User: The target is the KH type-2 domain of the GTPase Era from Dinoroseobacter shibae: LHQELPYQLTVETENWEERKDGSVRIDQVVYVMRDGHKGILLGHKGETAKAVSKAAREELVEFLGRKVHLFLQVKVRP
The starting binder is a nanobody: QVQLVESGGGLVQAGGSLRLSCVVSGSPLFILSMGWYRQAPGKQRELVAAIFYNGITDYVDSVKGRFTISKDNAKKTVYLQMNSLKPEDTADYFCNLTSLLGPRNNVWGQGTQVTVSS

Folding the sequences together gives this model.
Amino acid sequence: LHQELPYQLTVETENWEERKDGSVRIDQVVYVMRDGHKGILLGHKGETAKAVSKAAREELVEFLGRKVHLFLQVKVRP
Amino acid sequence: QVQLVESGGGLVQAGGSLRLSCVVSGSPLFILSMGWYRQAPGKQRELVAAIFYNGITDYVDSVKGRFTISKDNAKKTVYLQMNSLKPEDTADYFCNLTSLLGPRNNVWGQGTQVTVSS
Repeated sequence: LHQELPYQLTVETENWEERKDGSVRIDQVVYVMRDGHKGILLGHKGETAKAVSKAAREELVEFLGRKVHLFLQVKVRP
Repeated sequence: QVQLVESGGGLVQAGGSLRLSCVVSGSPLFILSMGWYRQAPGKQRELVAAIFYNGITDYVDSVKGRFTISKDNAKKTVYLQMNSLKPEDTADYFCNLTSLLGPRNNVWGQGTQVTVSS
């Protein structure tokens, strides 16, 4: 009997919208398998998640050469 | 495009130490976490250690105090320092990377074998 391996994190892109002004909207969910990992990614009052979103957006802007609107959620996978 | 290459495995006596390395090549857009997993013959692959974007680490209970995960961003390398090795640590060790963006969000390496003799 074989069971799937538990991943600590998975990422799903729920939306990738190229807007008429040349900017891109990206909606992503980070799924964690354990509540402890959610706390690590969110941080105190969401500070870590905000920092991750900001840094990731800045990297995307540099990589794509376009304005980016990045929306990130963290959820525990049921 | 993004690839992980593990090294540092081998045969070691119980009580000994090994340091595994996982080198990231290619251009992951944003690394959320990296981790080490292991799989012994006939067993399921299990998480051993993880290091997250903010530098926080987590370990499975059986390796706490003996194993240390760390990273060197300049070398794009993640390490697993394994001390006080036991025969039960014998397994293939795999590096995993979770990136926020890119063509593939989870990437696995090919693995490196660790054998601990009693």
Where do they meet?

Reply: The nanobody's CDR loops cover target helices around Ile40, Val52 and Leu60 and neighboring strands, while its framework meets the target loop around Gln8. Numbering is sequential along each chain, not by an antibody scheme. All structures and outcomes here are computed estimates, and none has been measured.

User: The starting design is the current lead. What does the mutation Y53R do? Tyr53, in CDR2, lies against target Val52.

Reply: It ranks worse and is dropped. No reliable binding pose emerges, but charged arginine plausibly suits this nonpolar helix surface less than a ring does.

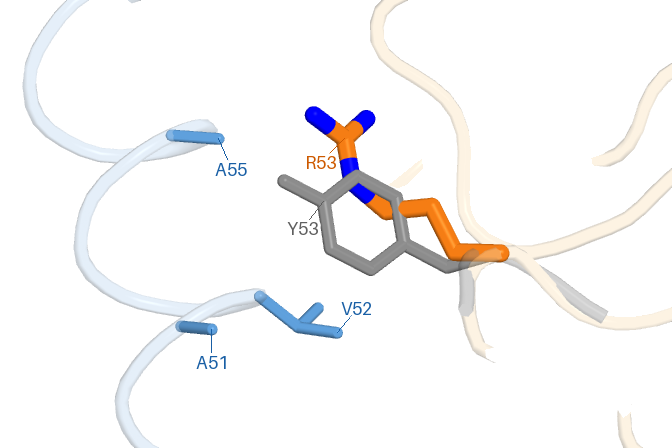
Y53R near target Ala51, Val52 and Ala55, with the old side chain gray, the new one orange and target residues blue. These views use one predicted model apiece and draw its polar contacts as dashes; the description keeps to bonds found in a majority of the models.

User: In CDR3, Asn106 hydrogen-bonds to the backbone of target Leu9. What about N106L?

Reply: The prediction is severely damaging, with no trustworthy pose, so asparagine stays. Leucine's side chain cannot hydrogen-bond, which probably removes an anchor.

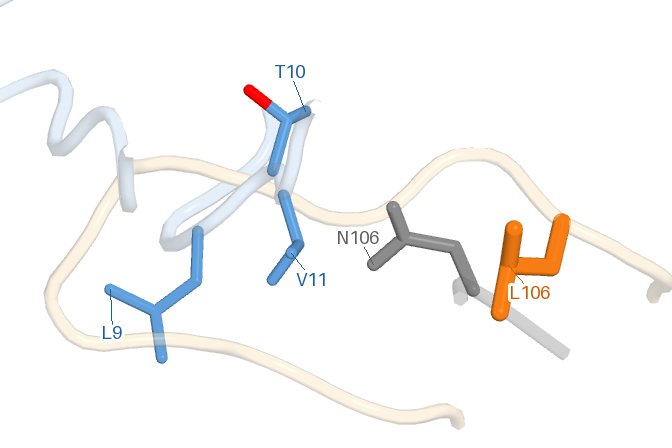
N106L overlaid on the earlier pose, near target Leu9, Thr10 and Val11.

User: Now Y53R comes with L100Y. Tyr53 touches target Val52, while Leu100 contacts target Val11, Gln28 and Leu72, with a backbone hydrogen bond to Gln28.

Reply: The pair ranks worse, its placement is uncertain, and it is discarded. Y53R already hurts alone, so this says little about Tyr100.

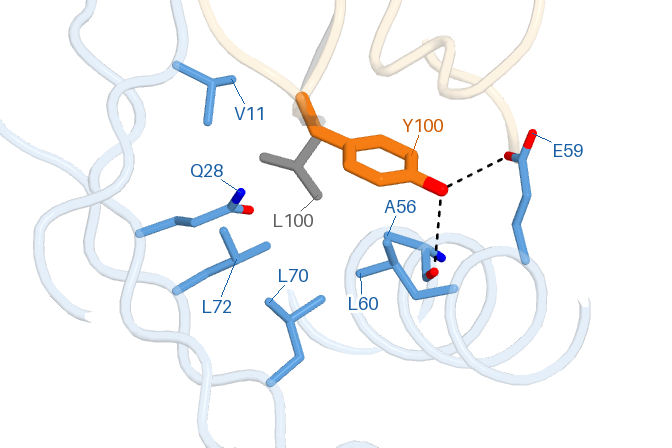
L100Y near target Val11, Gln28 and Leu72.

User: What of L32M with T98P? Leu32 in CDR1 meets target Val30 and Val52, and Thr98 meets target Leu9.

Reply: Weaker binding is predicted, without a dependable pose, and neither is kept. Proline may distort CDR3, or flexible methionine may fit less well.

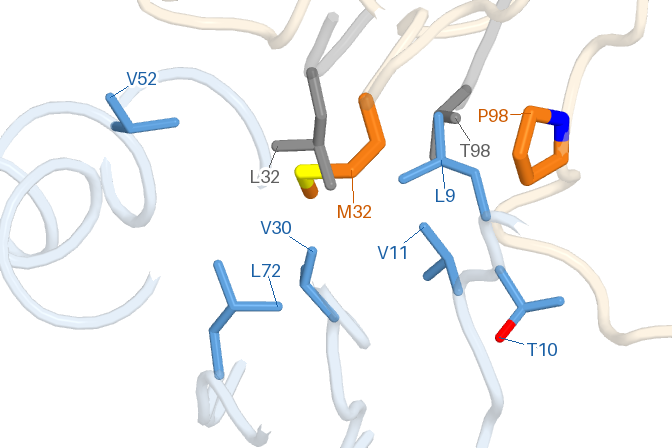
L32M and T98P near target Leu9, Val30 and Val52.

User: Next are Y53H and S99A. Tyr53 rests on target Val52, and Ser99 only grazes target Val11.

Reply: These are predicted to be tolerated, with no gain, so the lead stands. His53 and Ala99 keep the same contacts, suggesting that a smaller ring can cover Val52.

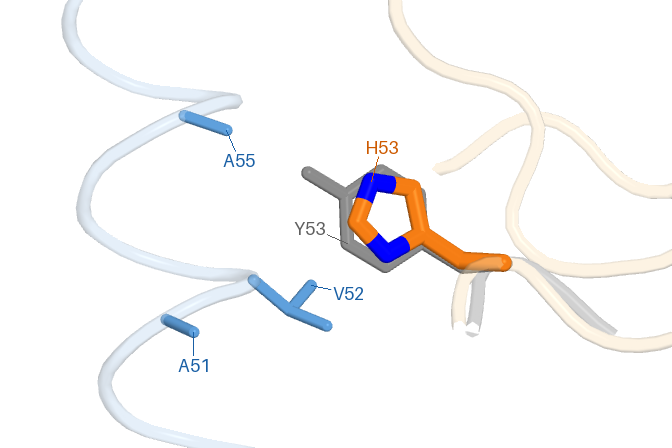
Y53H near target Ala51, Val52 and Ala55.

User: And L29Q with L100F? Leu29 touches target Phe63, and Leu100 lies against target Val11, Gln28 and Leu72.

Reply: This step ranks worse, gives no convincing pose and is set aside. A ring may crowd position 100, though Gln29 could also be responsible.

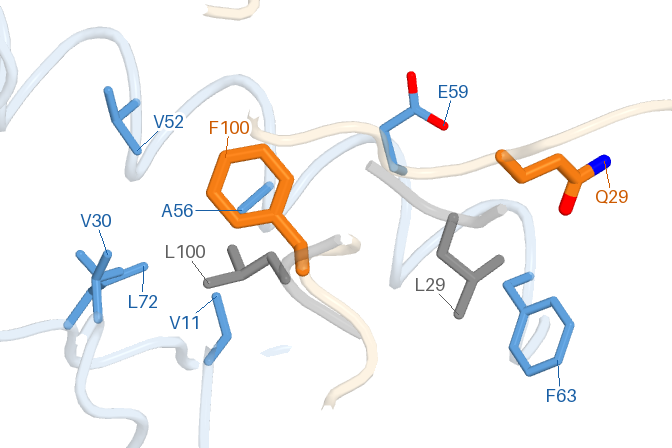
L100F and L29Q near target Val11, Phe63 and Leu72.

User: Ile56 in CDR2 contacts target Ile40. How does I56V fare?

Reply: It ranks about level, leaving the lead unchanged. Valine still reaches Ile40, so isoleucine's extra carbon seems dispensable.

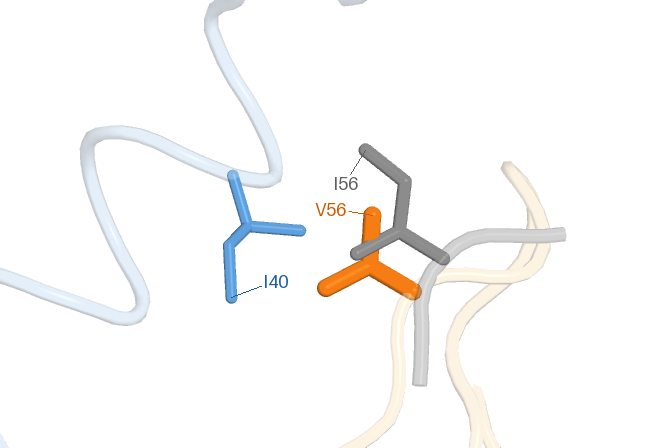
I56V beside target Ile40.

User: What if L29S alone replaces the leucine on target Phe63?

Reply: It is predicted to be tolerated but is not adopted. Ser29 merely brushes target Glu59, Leu60 and Phe63. Binder Leu100 loses its hydrogen bond, while Tyr53 gains one to the backbone of target Thr48 and Leu101 reaches target Ile26. These shifts may offset one another.

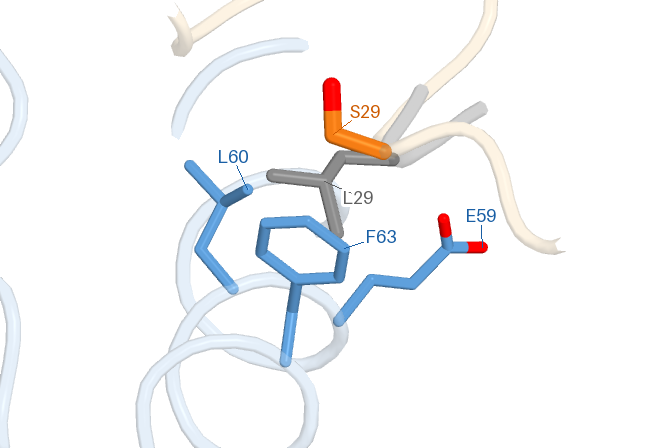
L29S near target Glu59, Leu60 and Phe63.

User: Take S99Q with L101F, both in CDR3. Ser99 skims target Val11, and Leu101 contacts target Gln28 and Leu60.

Reply: The pair ranks better and becomes the current lead. Phe101 keeps leucine's contacts and adds target Ala56 and Leu70, while Gln99 remains peripheral. The ring probably fills a hydrophobic pocket between helix and strand, although this step cannot separate the mutations.

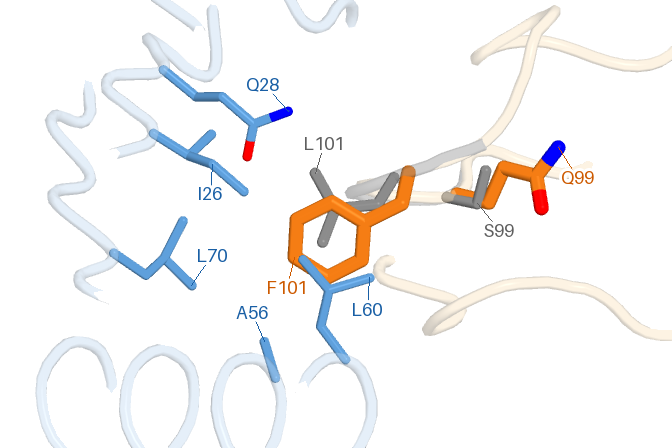
L101F and S99Q near target Gln28, Ala56, Leu60 and Leu70.

User: Asn54 in CDR2 hydrogen-bonds to the backbone of target Ile40. What happens with N54L?

Reply: It is predicted to bind more tightly and joins the lead. The hydrogen bond goes, Leu54 settles against target Thr48, and the framework gains contact with target Leu5. Nonpolar packing seems worth more here than a bond for which water can compete.

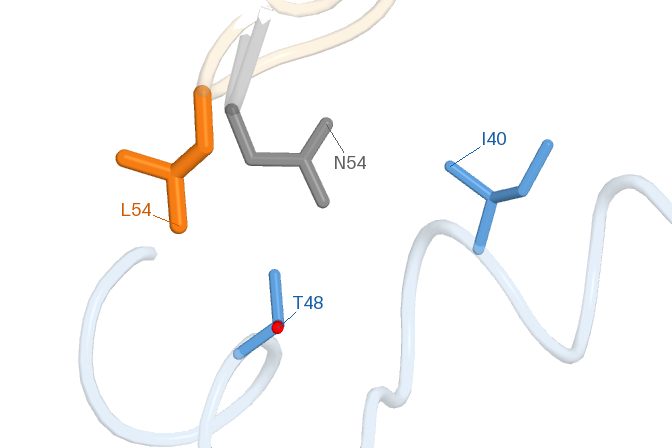
N54L near target Ile40 and Thr48.

User: And F30H? Phe30 in CDR1 covers target Val52, Ala55, Ala56 and Glu59, with a backbone hydrogen bond to Glu59.

Reply: That ranks far worse, so phenylalanine stays. His30 adds hydrogen bonds to Glu59 and the Val52 backbone but no longer packs against either residue. Polar bonds apparently cannot replace a hydrophobic ring on this helix face.

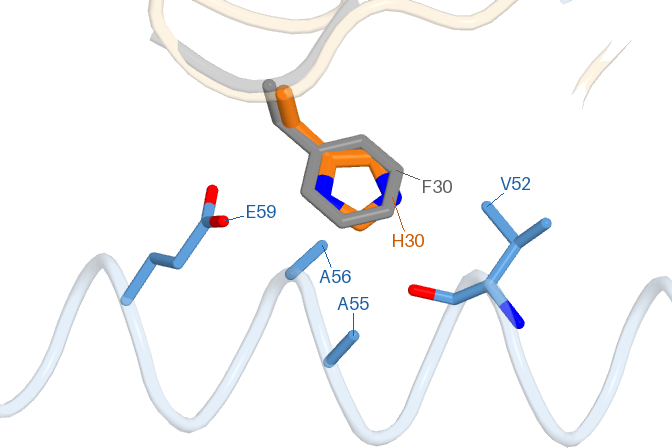
F30H near target Val52, Ala55, Ala56 and Glu59.

User: Consider D58Y with N96R. Asp58 forms a salt bridge with target Arg34 and a hydrogen bond with target His37. Asn96 hardly reaches target Tyr7 and Gln8.

Reply: Much weaker binding is predicted, no credible pose appears, and both are dropped. Tyrosine cannot form the salt bridge, a likely cost, but bulky Arg96 may also interfere.

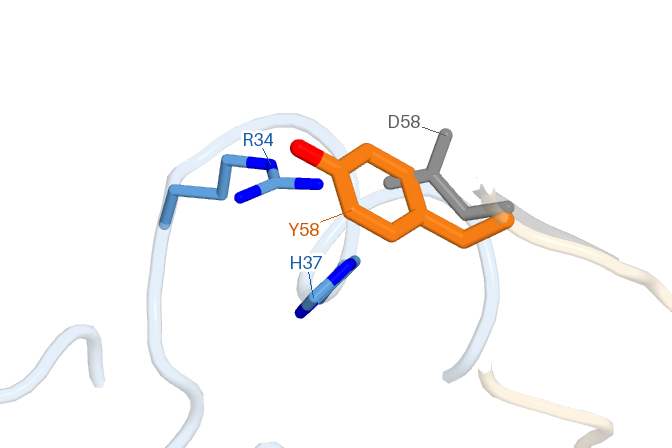
D58Y overlaid on the earlier pose, near target Arg34 and His37.

User: How about L29I and T98I, where Leu29 meets target Phe63 and Thr98 meets target Leu9?

Reply: Together they rank far worse and are rejected, with the pose unresolved. Position 29 accepts serine, so suspicion leans toward Ile98, though branching near the backbone at 29 could matter too.

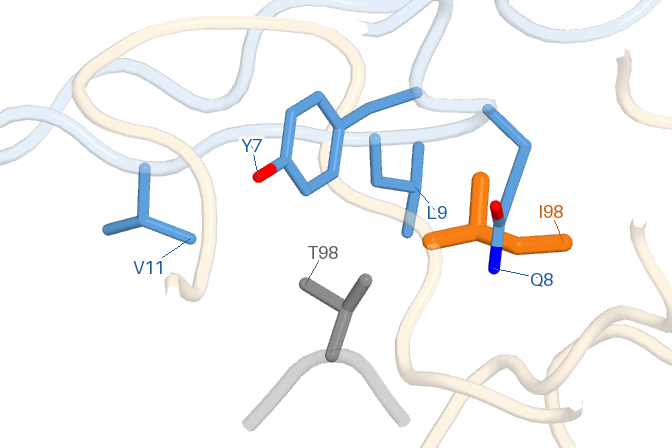
T98I overlaid on the earlier pose, near target Tyr7, Gln8, Leu9 and Val11.

User: Then L29V with N96H? Leu29 contacts target Phe63, and Asn96 sits at the fringe of target Tyr7 and Gln8.

Reply: This is predicted to be very damaging, and the lead holds. Val29 still touches Phe63, His96 presses on Gln8, and binder Leu100 loses its packing against target Gln28. Extra bulk at 96 might displace CDR3, but the contacts give no clear explanation.

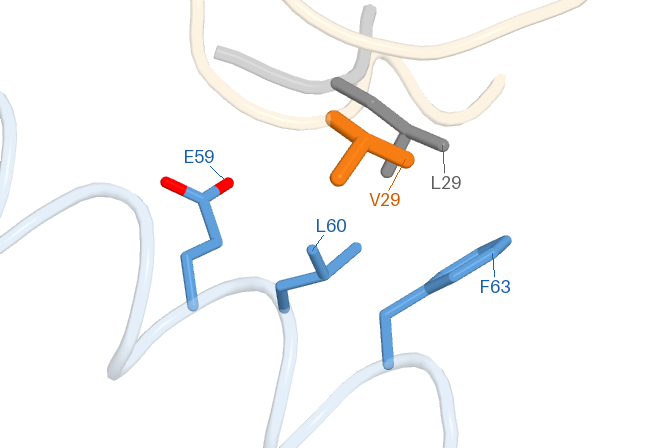
L29V near target Glu59, Leu60 and Phe63.

User: What about Y53F with F101L? Tyr53 touches target Val52, and Phe101 contacts target Gln28, Ala56, Leu60 and Leu70.

Reply: The combination ranks worse and is not kept. Phe53 retains Val52 and adds target Ala51, whereas Leu101 reaches only Leu60. That supports a need for the ring at 101, though losing the hydroxyl at 53 may contribute.

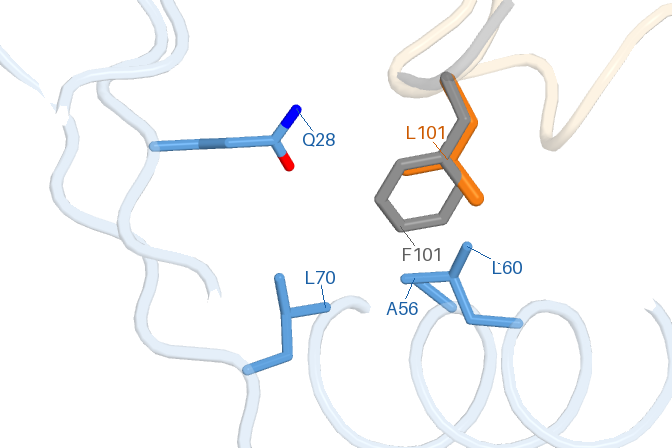
F101L near target Gln28, Ala56, Leu60 and Leu70.

User: Ser33 in CDR1 scarcely meets target Leu9. What does S33F do?

Reply: It is predicted to be advantageous and is carried forward. Phe33 packs against Leu9, probably filling space that serine leaves empty. The framework also shifts, leaving target Leu5 as Tyr37 hydrogen-bonds to the backbone of target Tyr7.

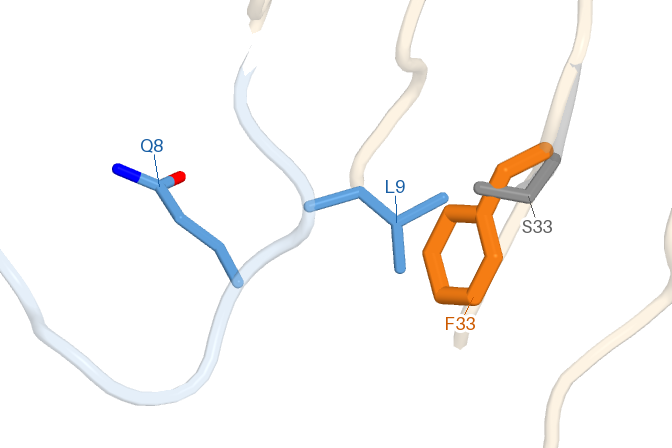
S33F near target Gln8 and Leu9.

User: Now L32M comes with F101R. Leu32 touches target Val30, and Phe101 sits among target Gln28, Ala56, Leu60 and Leu70.

Reply: The variant ranks far worse and is discarded. Met32 adds target Leu41 and Val52, but Arg101 abandons the pocket for target Phe63. Burying a charge is costly, so the vacated pocket is the likelier cause.

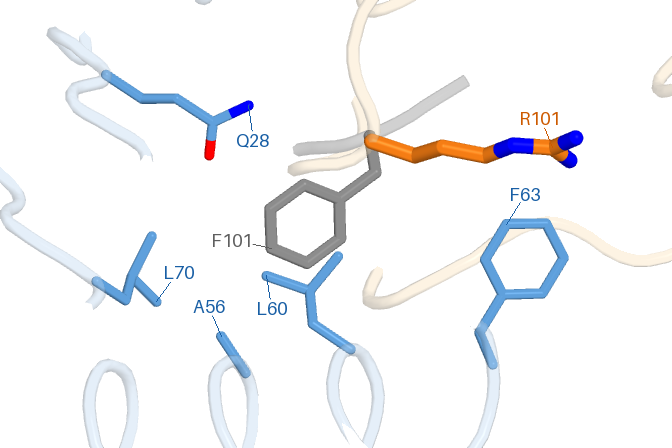
F101R near target Gln28, Ala56, Leu60, Phe63 and Leu70.

User: And L32I with I56G? Leu32 contacts target Val30, and Ile56 contacts target Ile40.

Reply: Tighter binding is predicted, making this the current lead. Ile32 moves to target Leu41, Gly56 almost loses Ile40, and binder Leu54 gains target Val52 as Tyr53 shifts to target Ala55. Glycine may let CDR2 settle differently, or isoleucine may fit better; neither is tested alone.

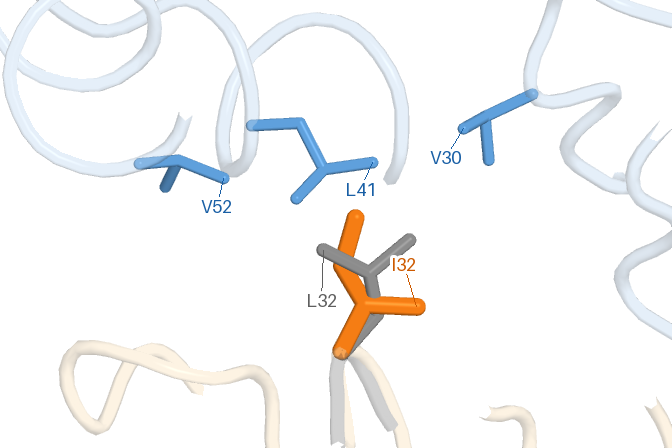
L32I near target Val30, Leu41 and Val52.

User: Thr57 in CDR2 only brushes target Ile40. What of T57S?

Reply: The ranking is essentially unchanged, so threonine stays. Ser57 is just as peripheral, suggesting that the lost methyl group matters little.

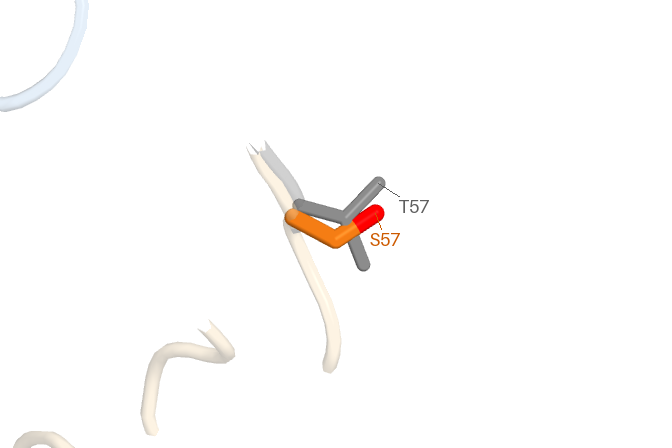
T57S, with no target residue close enough to be drawn.

User: Which design is best overall?

Reply: The one carrying L32I, S33F, N54L, I56G, S99Q and L101F ranks far better than the start and has a confidently predicted interface.
Its sequence is: QVQLVESGGGLVQAGGSLRLSCVVSGSPLFIIFMGWYRQAPGKQRELVAAIFYLGGTDYVDSVKGRFTISKDNAKKTVYLQMNSLKPEDTADYFCNLTQLFGPRNNVWGQGTQVTVSS

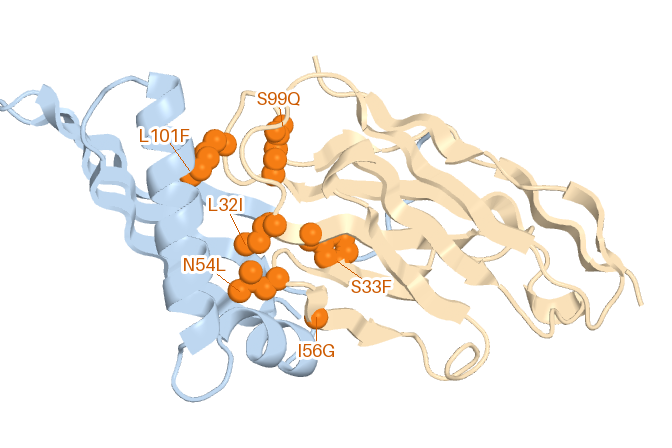
The final complex, with the target pale blue, the binder pale orange and side chains that differ from the start as orange spheres.

User: What does this target want from a binder?

Reply: The predictions favor hydrophobic side chains on its nonpolar patches: Phe30 on the helix at target Val52 and Ala56, Phe101 in the pocket by target Leu60 and Leu70, Phe33 on target Leu9, Leu54 against target Thr48 and, less certainly, Ile32 at target Leu41.

They also favor keeping Asn106 for its bond to the target Leu9 backbone, and probably Asp58 for target Arg34 and His37. Binder positions 56, 57 and 99 accept small residues, and 29 tolerates serine.

They disfavor histidine at 30, leucine at 106, and arginine at 53 and probably 101. Larger residues at 96, proline or isoleucine at 98 and rings at 100 also look risky, though that evidence comes only from paired mutations.